Designing a minibinder against 50S ribosomal protein L7ae

Target, 50S ribosomal protein L7ae: MSSSGNSSPSKNSFLPPKSRRRMRMTNKALSNLGMAMRAGKVITGDETVLKAVRQGKARLVLVAADASDNTKKKYRDKCSSYGVPLAEAFTRDSLGQALGKEERVIVAITDSGFANMIRGQLSQNTEVEYID

Starting binder: NELLEELEEILDILIQIVEKMFFYFYEKLYGPEDEGELGEEEAEEMEAMLDILLDIYEILMDMKEEVKEAQQ

Predicted complex (target, then binder):
Amino acid sequence: MSSSGNSSPSKNSFLPPKSRRRMRMTNKALSNLGMAMRAGKVITGDETVLKAVRQGKARLVLVAADASDNTKKKYRDKCSSYGVPLAEAFTRDSLGQALGKEERVIVAITDSGFANMIRGQLSQNTEVEYID
Amino acid sequence: NELLEELEEILDILIQIVEKMFFYFYEKLYGPEDEGELGEEEAEEMEAMLDILLDIYEILMDMKEEVKEAQQ
Repeated sequence: MSSSGNSSPSKNSFLPPKSRRRMRMTNKALSNLGMAMRAGKVITGDETVLKAVRQGKARLVLVAADASDNTKKKYRDKCSSYGVPLAEAFTRDSLGQALGKEERVIVAITDSGFANMIRGQLSQNTEVEYID
Repeated sequence: NELLEELEEILDILIQIVEKMFFYFYEKLYGPEDEGELGEEEAEEMEAMLDILLDIYEILMDMKEEVKEAQQ
């Protein structure tokens, strides 16, 4: 009578993968967007954002990565024509959640400080589809 | 339940404090006064503080979401 062996299962639950670190950088940009909104430095809405781009008030435009191809092209063309940086990142749900609102497809940051910080945080994130 | 509600209220207070700290350093770095007043080293310190505060903000928001899920 005897038993001598219990396999001690190991779980890899304590090792954080690189996808978790990438999630943090994405969340940091979204958190910064929420701070910018609280400071009154974010505008949303198709006509409002386009107006801000034309008037030189938009410092960075974010388009949801799950926006239609037509929408992405529309904003790429407009922002390129007016020399406004643009990024296609996040989802419409994430953008809305960051602003404390319903889904949002398009937002513009109107403050250069927030725009610079958010753009830098986005450039370190591989989930960004496009950065001008 | 009441304990989870109290925890959520505490987290809301902490989030407000972090937001106020963030804007304090933000105004030092990007305020309406002449930005040329900061030296390069001071600006890097303000940026580091903003970065740390955003990390804390994210943690608190994650904790708040966990508390809300536990109330379901």

Every structure and binding outcome described here was predicted by computer rather than measured.

1. The first replacement was Y57F in binder helix 2, where tyrosine lay against target S31 and M35. The predicted effect was positive, and F57 was kept. Phenylalanine retained those contacts and also reached target G34 and R38, probably because the ring sat more snugly without its polar hydroxyl.

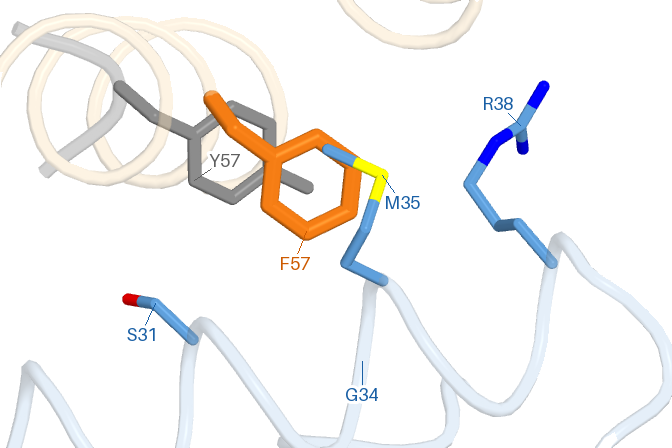
Y57F near target S31, G34, M35 and R38, with the old side chain gray, the new one orange and target residues blue. In every panel, a dashed line is a polar contact in that particular model; the text goes by what most predictions agree on, which may be fewer bonds.

2. D51N changed a helix 2 aspartate that made a salt bridge and a backbone hydrogen bond with target K28. The modelled interaction was essentially unchanged, so D51 stayed. Asparagine kept the hydrogen bond and rested against K28, suggesting that the charge added little.

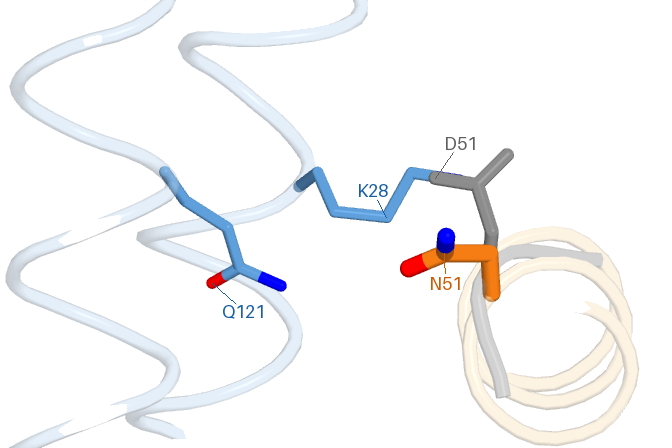
D51N with target K28 and Q121.

3. I15N replaced a helix 1 isoleucine that only grazed target R38. The variant underperformed the best design so far in silico and was dropped. Asparagine grazed R38 too, so the contacts did not explain the result, though its lower helix propensity may have mattered.

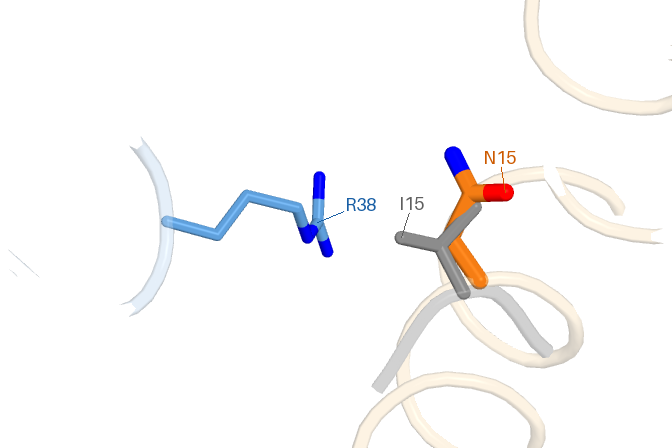
I15N beside target R38.

4. This trial paired E19R with L54F. Binder E19, in helix 1, touched target M35 and formed a salt bridge with R38, while binder L54, in helix 2, sat against target K28, S31 and N32. The predicted effect was strongly negative, and neither was kept. No reliable binding arrangement emerged. Repulsion between the arginines or crowding by the larger ring could have been responsible.

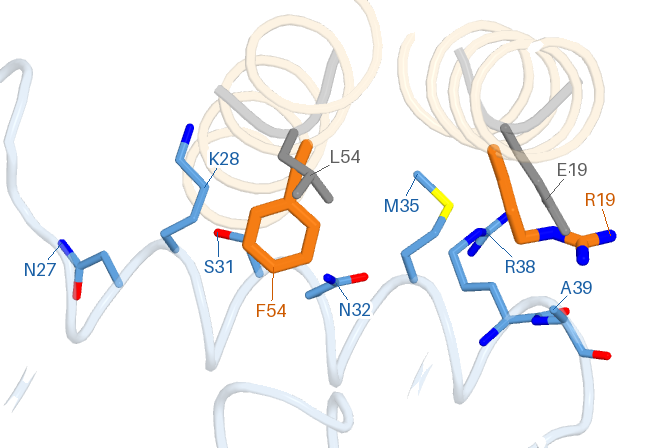
E19R and L54F overlaid on the earlier pose, near target K28, S31, N32, M35 and R38.

5. E58Q altered a helix 2 glutamate in marginal contact with target N27 and S31. The modelled interaction got stronger, and Q58 joined F57 in the best design so far. Glutamine packed against S31 and hydrogen bonded to it, suggesting that a neutral amide suited this small polar partner.

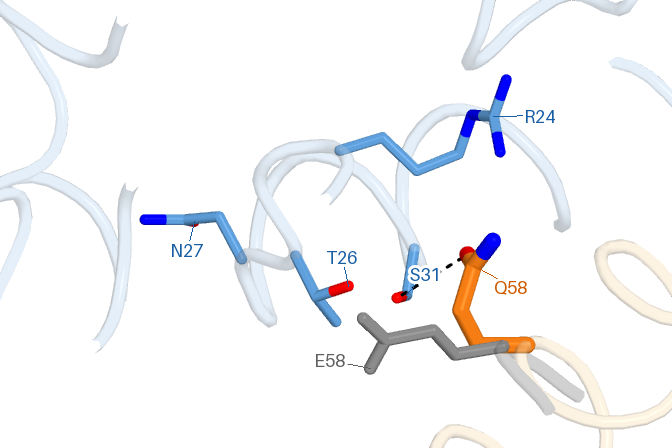
E58Q with target R24, T26, N27 and S31.

6. E19R, M61A and E65Y were made together. Binder E19 contacted target M35 and paired with R38; in binder helix 2, M61 brushed the same arginine and E65 had no stable partner. The set was expected to reduce affinity greatly and was discarded. The binder could not be placed with confidence. Sharing E19R with trial 4 pointed toward charge repulsion, although neither trial isolated it.

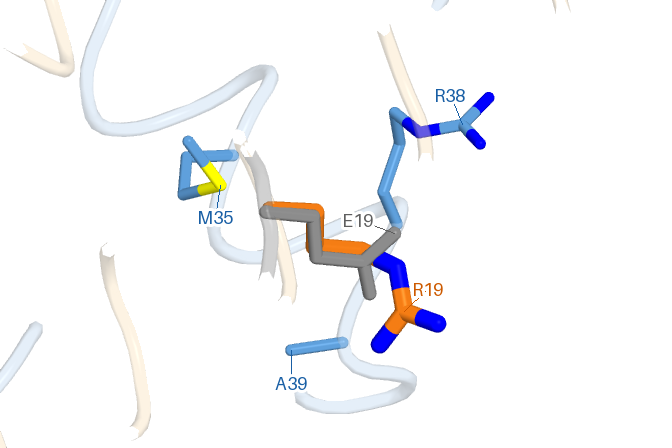
E19R overlaid on the earlier pose, near target M35, R38 and A39.

7. E19D shortened the binder glutamate lying against target M35 and R38, while E65Q changed a residue without lasting target contact. The predicted effect was negative, and both were set aside. Aspartate kept the R38 salt bridge but lost M35, and binder I15, F22 and Y26 also lost contacts. Length therefore seemed to matter alongside charge, though E65Q could have contributed.

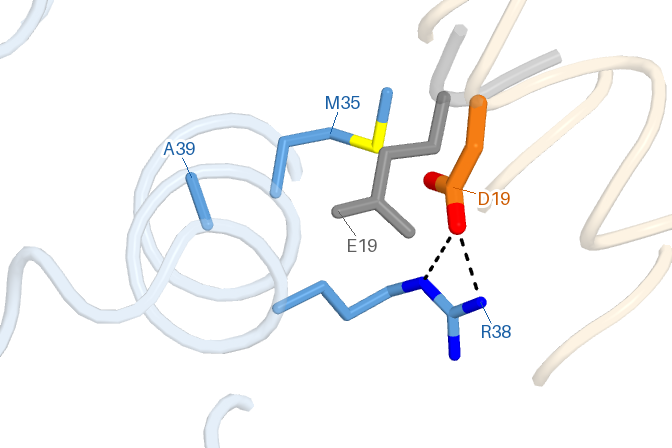
E19D with target M35, R38 and A39.

8. F57E put a carboxylate where the binder's ring covered target G34, M35 and R38. The modelled interaction got much weaker, so F57 remained. Glutamate formed a salt bridge with R38, but the binder shifted, and its I15, Y26 and Q58 lost contacts. An ion pair apparently could not substitute for the ring's packing.

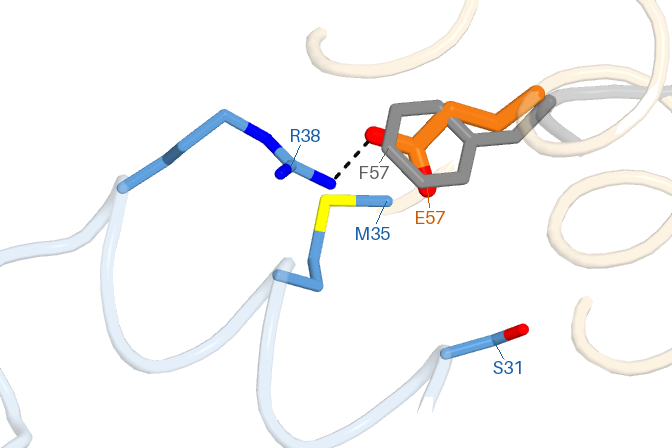
F57E near target S31, M35 and R38, with the old binder overlaid on the new pose.

9. F57Y added a hydroxyl to that same ring, which lay against target G34, M35 and R38. In silico the variant underperformed by a wide margin and was not retained. Tyrosine touched target S31 and M35 but left G34 and R38, while binder Q58 stopped packing against S31. Competition with Q58 might explain why this loss exceeded the gain in trial 1.

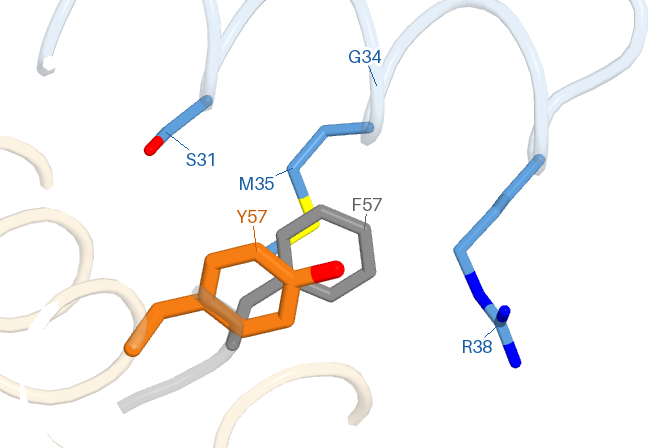
F57Y with target S31, G34, M35 and R38.

10. This trial combined Y30F, A48E and D51N. Binder Y30, in helix 1, touched target M117; binder A48, in helix 2, had no regular partner; and binder D51 paired with target K28. The combination was expected to enhance affinity, and all three were carried forward. F30 reached target G113 as well as M117, E48 stayed unengaged, and N51 kept the backbone hydrogen bond to K28. A less polar ring plausibly suited this patch, outweighing contacts lost by binder F22 and Y26, but its contribution was not isolated.

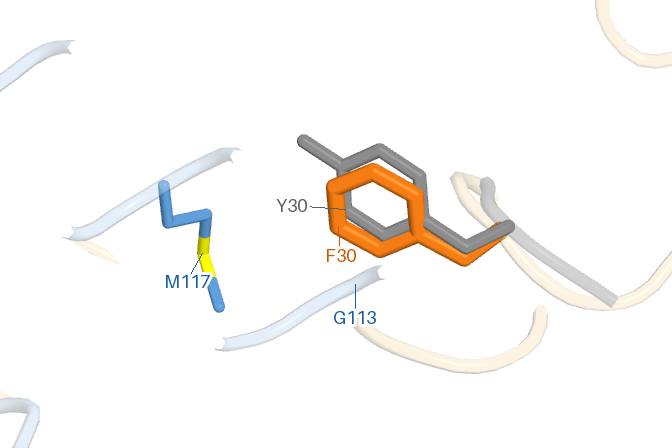
Y30F with target G113 and M117.

11. F22L changed a helix 1 ring resting on target M35 and F114, and L54Q changed the leucine against target K28, N32 and M35. The predicted effect was sharply negative, and the pair was rejected. No dependable pose was found. Shrinking one hydrophobic side chain and making another polar may have eroded the packing around M35.

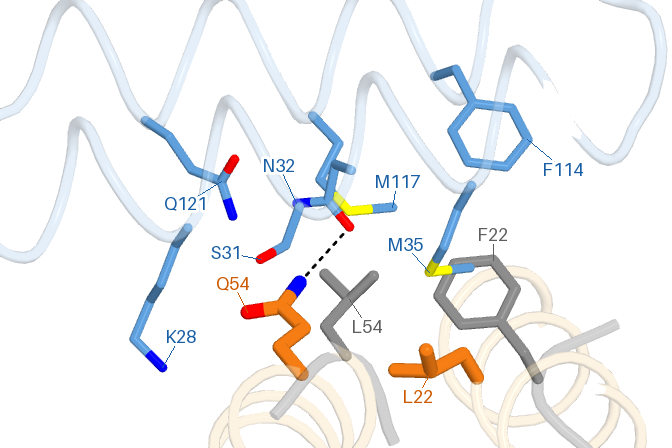
F22L and L54Q near target K28, N32, M35 and F114.

12. L50H and E69D both fell in binder helix 2, where L50 only skimmed target M117 and E69 made no consistent contact. The variant greatly underperformed in silico and was dropped. Its placement on the target was uncertain. The sparse original contacts offered little explanation, though histidine might have disturbed the binder's own packing.

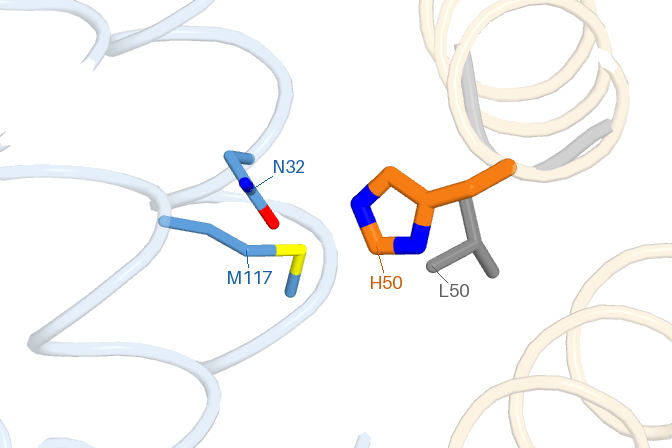
L50H overlaid on the earlier pose, near target N32 and M117.

13. F23L came with L54T. Binder F23, in helix 1, met target M35, A39 and F114, while binder L54 met target K28, N32 and M35. The modelled interaction became far weaker, and the pair was not adopted. L23 made no steady contact, and T54 hydrogen bonded to target N32 but lost M35. New polar contacts, including those from binder Y26 and D55, apparently did not repay the lost hydrophobic packing.

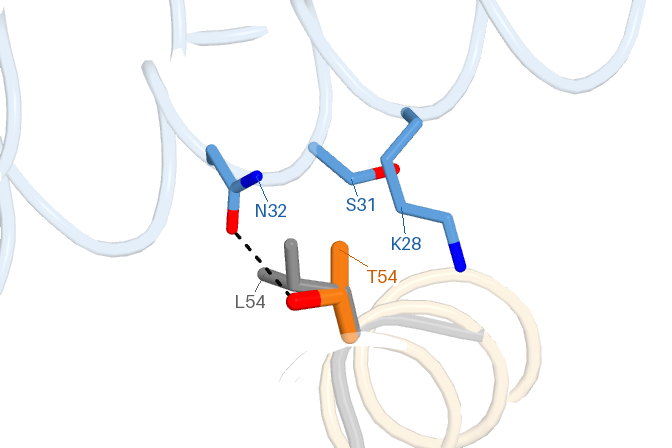
L54T near target K28, S31 and N32, with the old binder overlaid on the new pose.

14. E19S alone replaced the glutamate that lay along target M35 and formed a salt bridge with R38. It was expected to reduce affinity substantially, so E19 stayed. Serine offered only a hydrogen bond to R38, probably a poor exchange for both charge and reach.

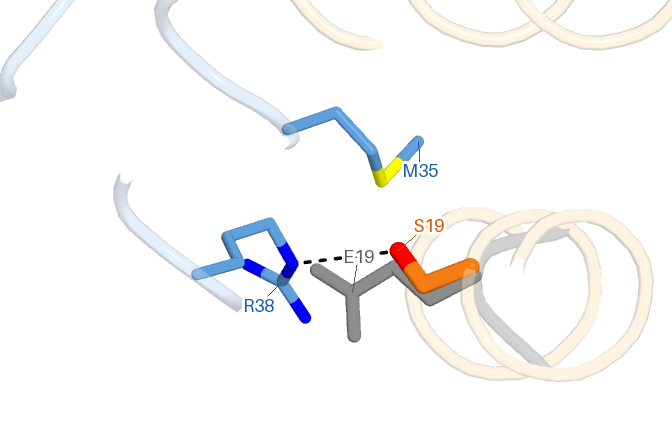
E19S near target M35 and R38, with the old binder overlaid on the new pose.

15. L7M changed a helix 1 leucine with no persistent target contact. The predicted effect was neutral, and L7 was retained. Methionine made no steady contact either, as seemed reasonable for a conservative replacement away from the interface.

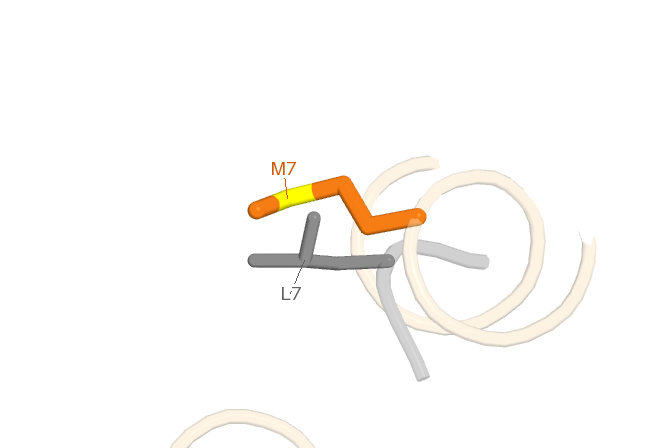
L7M, with no target residue near enough to be drawn.

16. E19M, Q58D and E66I were tested together. Binder E19 engaged target M35 and R38, binder Q58 hydrogen bonded to target S31, and binder E66, in helix 2, had no settled partner. The modelled interaction weakened greatly, and none was kept. M19 preserved the packing without the salt bridge, D58 preserved the hydrogen bond without the packing, and I66 remained unengaged. The missing charge at position 19 was a likely cause, but not an isolated one.

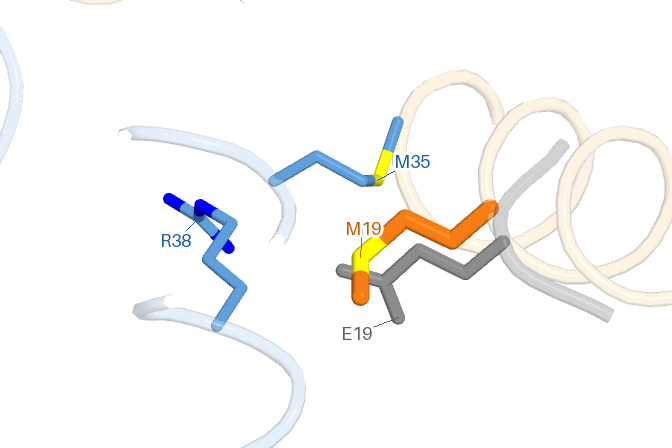
E19M with target M35 and R38.

17. F23L was paired with E65R. Binder F23 touched target M35, A39 and F114, whereas binder E65 had no stable contact. The variant outperformed the best design so far in silico and took its place. L23 only brushed A39 and F114, while R65 packed against target Q97. This new contact may have offset the smaller side chain at 23. The result also suggested that L54T was the main liability in trial 13.

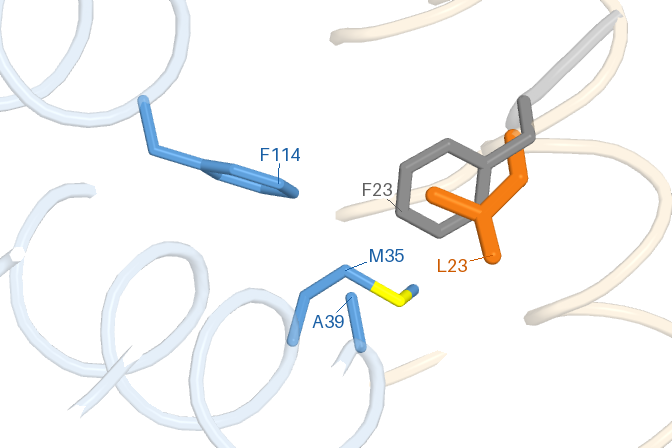
F23L with target M35, A39 and F114.

The best design overall came from trial 17 and carried F23L, Y30F, A48E, D51N, Y57F, E58Q and E65R. It far outperformed the starting binder in silico, with a confidently predicted interface.

Final binder: NELLEELEEILDILIQIVEKMFLYFYEKLFGPEDEGELGEEEAEEMEEMLNILLDIFQILMDMKREVKEAQQ

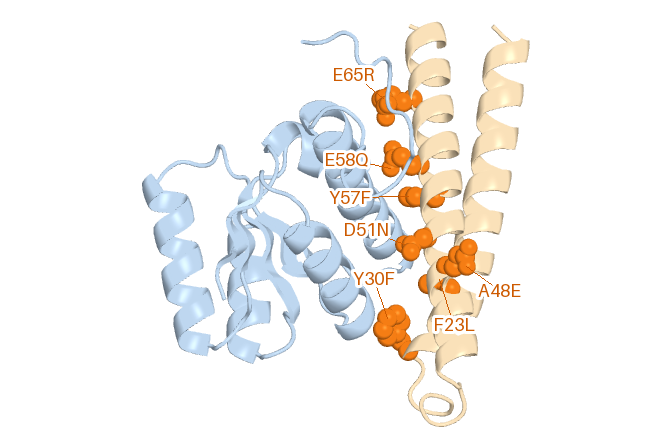
The final complex, with the target pale blue, the binder pale orange and side chains that differ from the start as orange spheres.

The predictions favored hydrophobic packing around target M35, supplied by binder F22, L54 and F57, with phenylalanine preferred at 57. They also favored glutamate at binder position 19, long enough to touch M35 while pairing with target R38, and isoleucine over asparagine at 15. Binder Y26 and F30 covered target G113 and M117, and Y26, never varied, hydrogen bonded to target D111 and the F114 backbone. Among polar contacts, target S31 preferred glutamine to glutamate at binder position 58, while target K28 paired with binder D55 and accepted a neutral N51. Binder F30, E48, L23 and R65 were favored only within combinations.

The predictions disfavored shortening E19 or putting tyrosine or glutamate at 57. On the less direct evidence of combined replacements, they also argued against arginine or methionine at 19 and against disturbing binder F22, L50 or L54.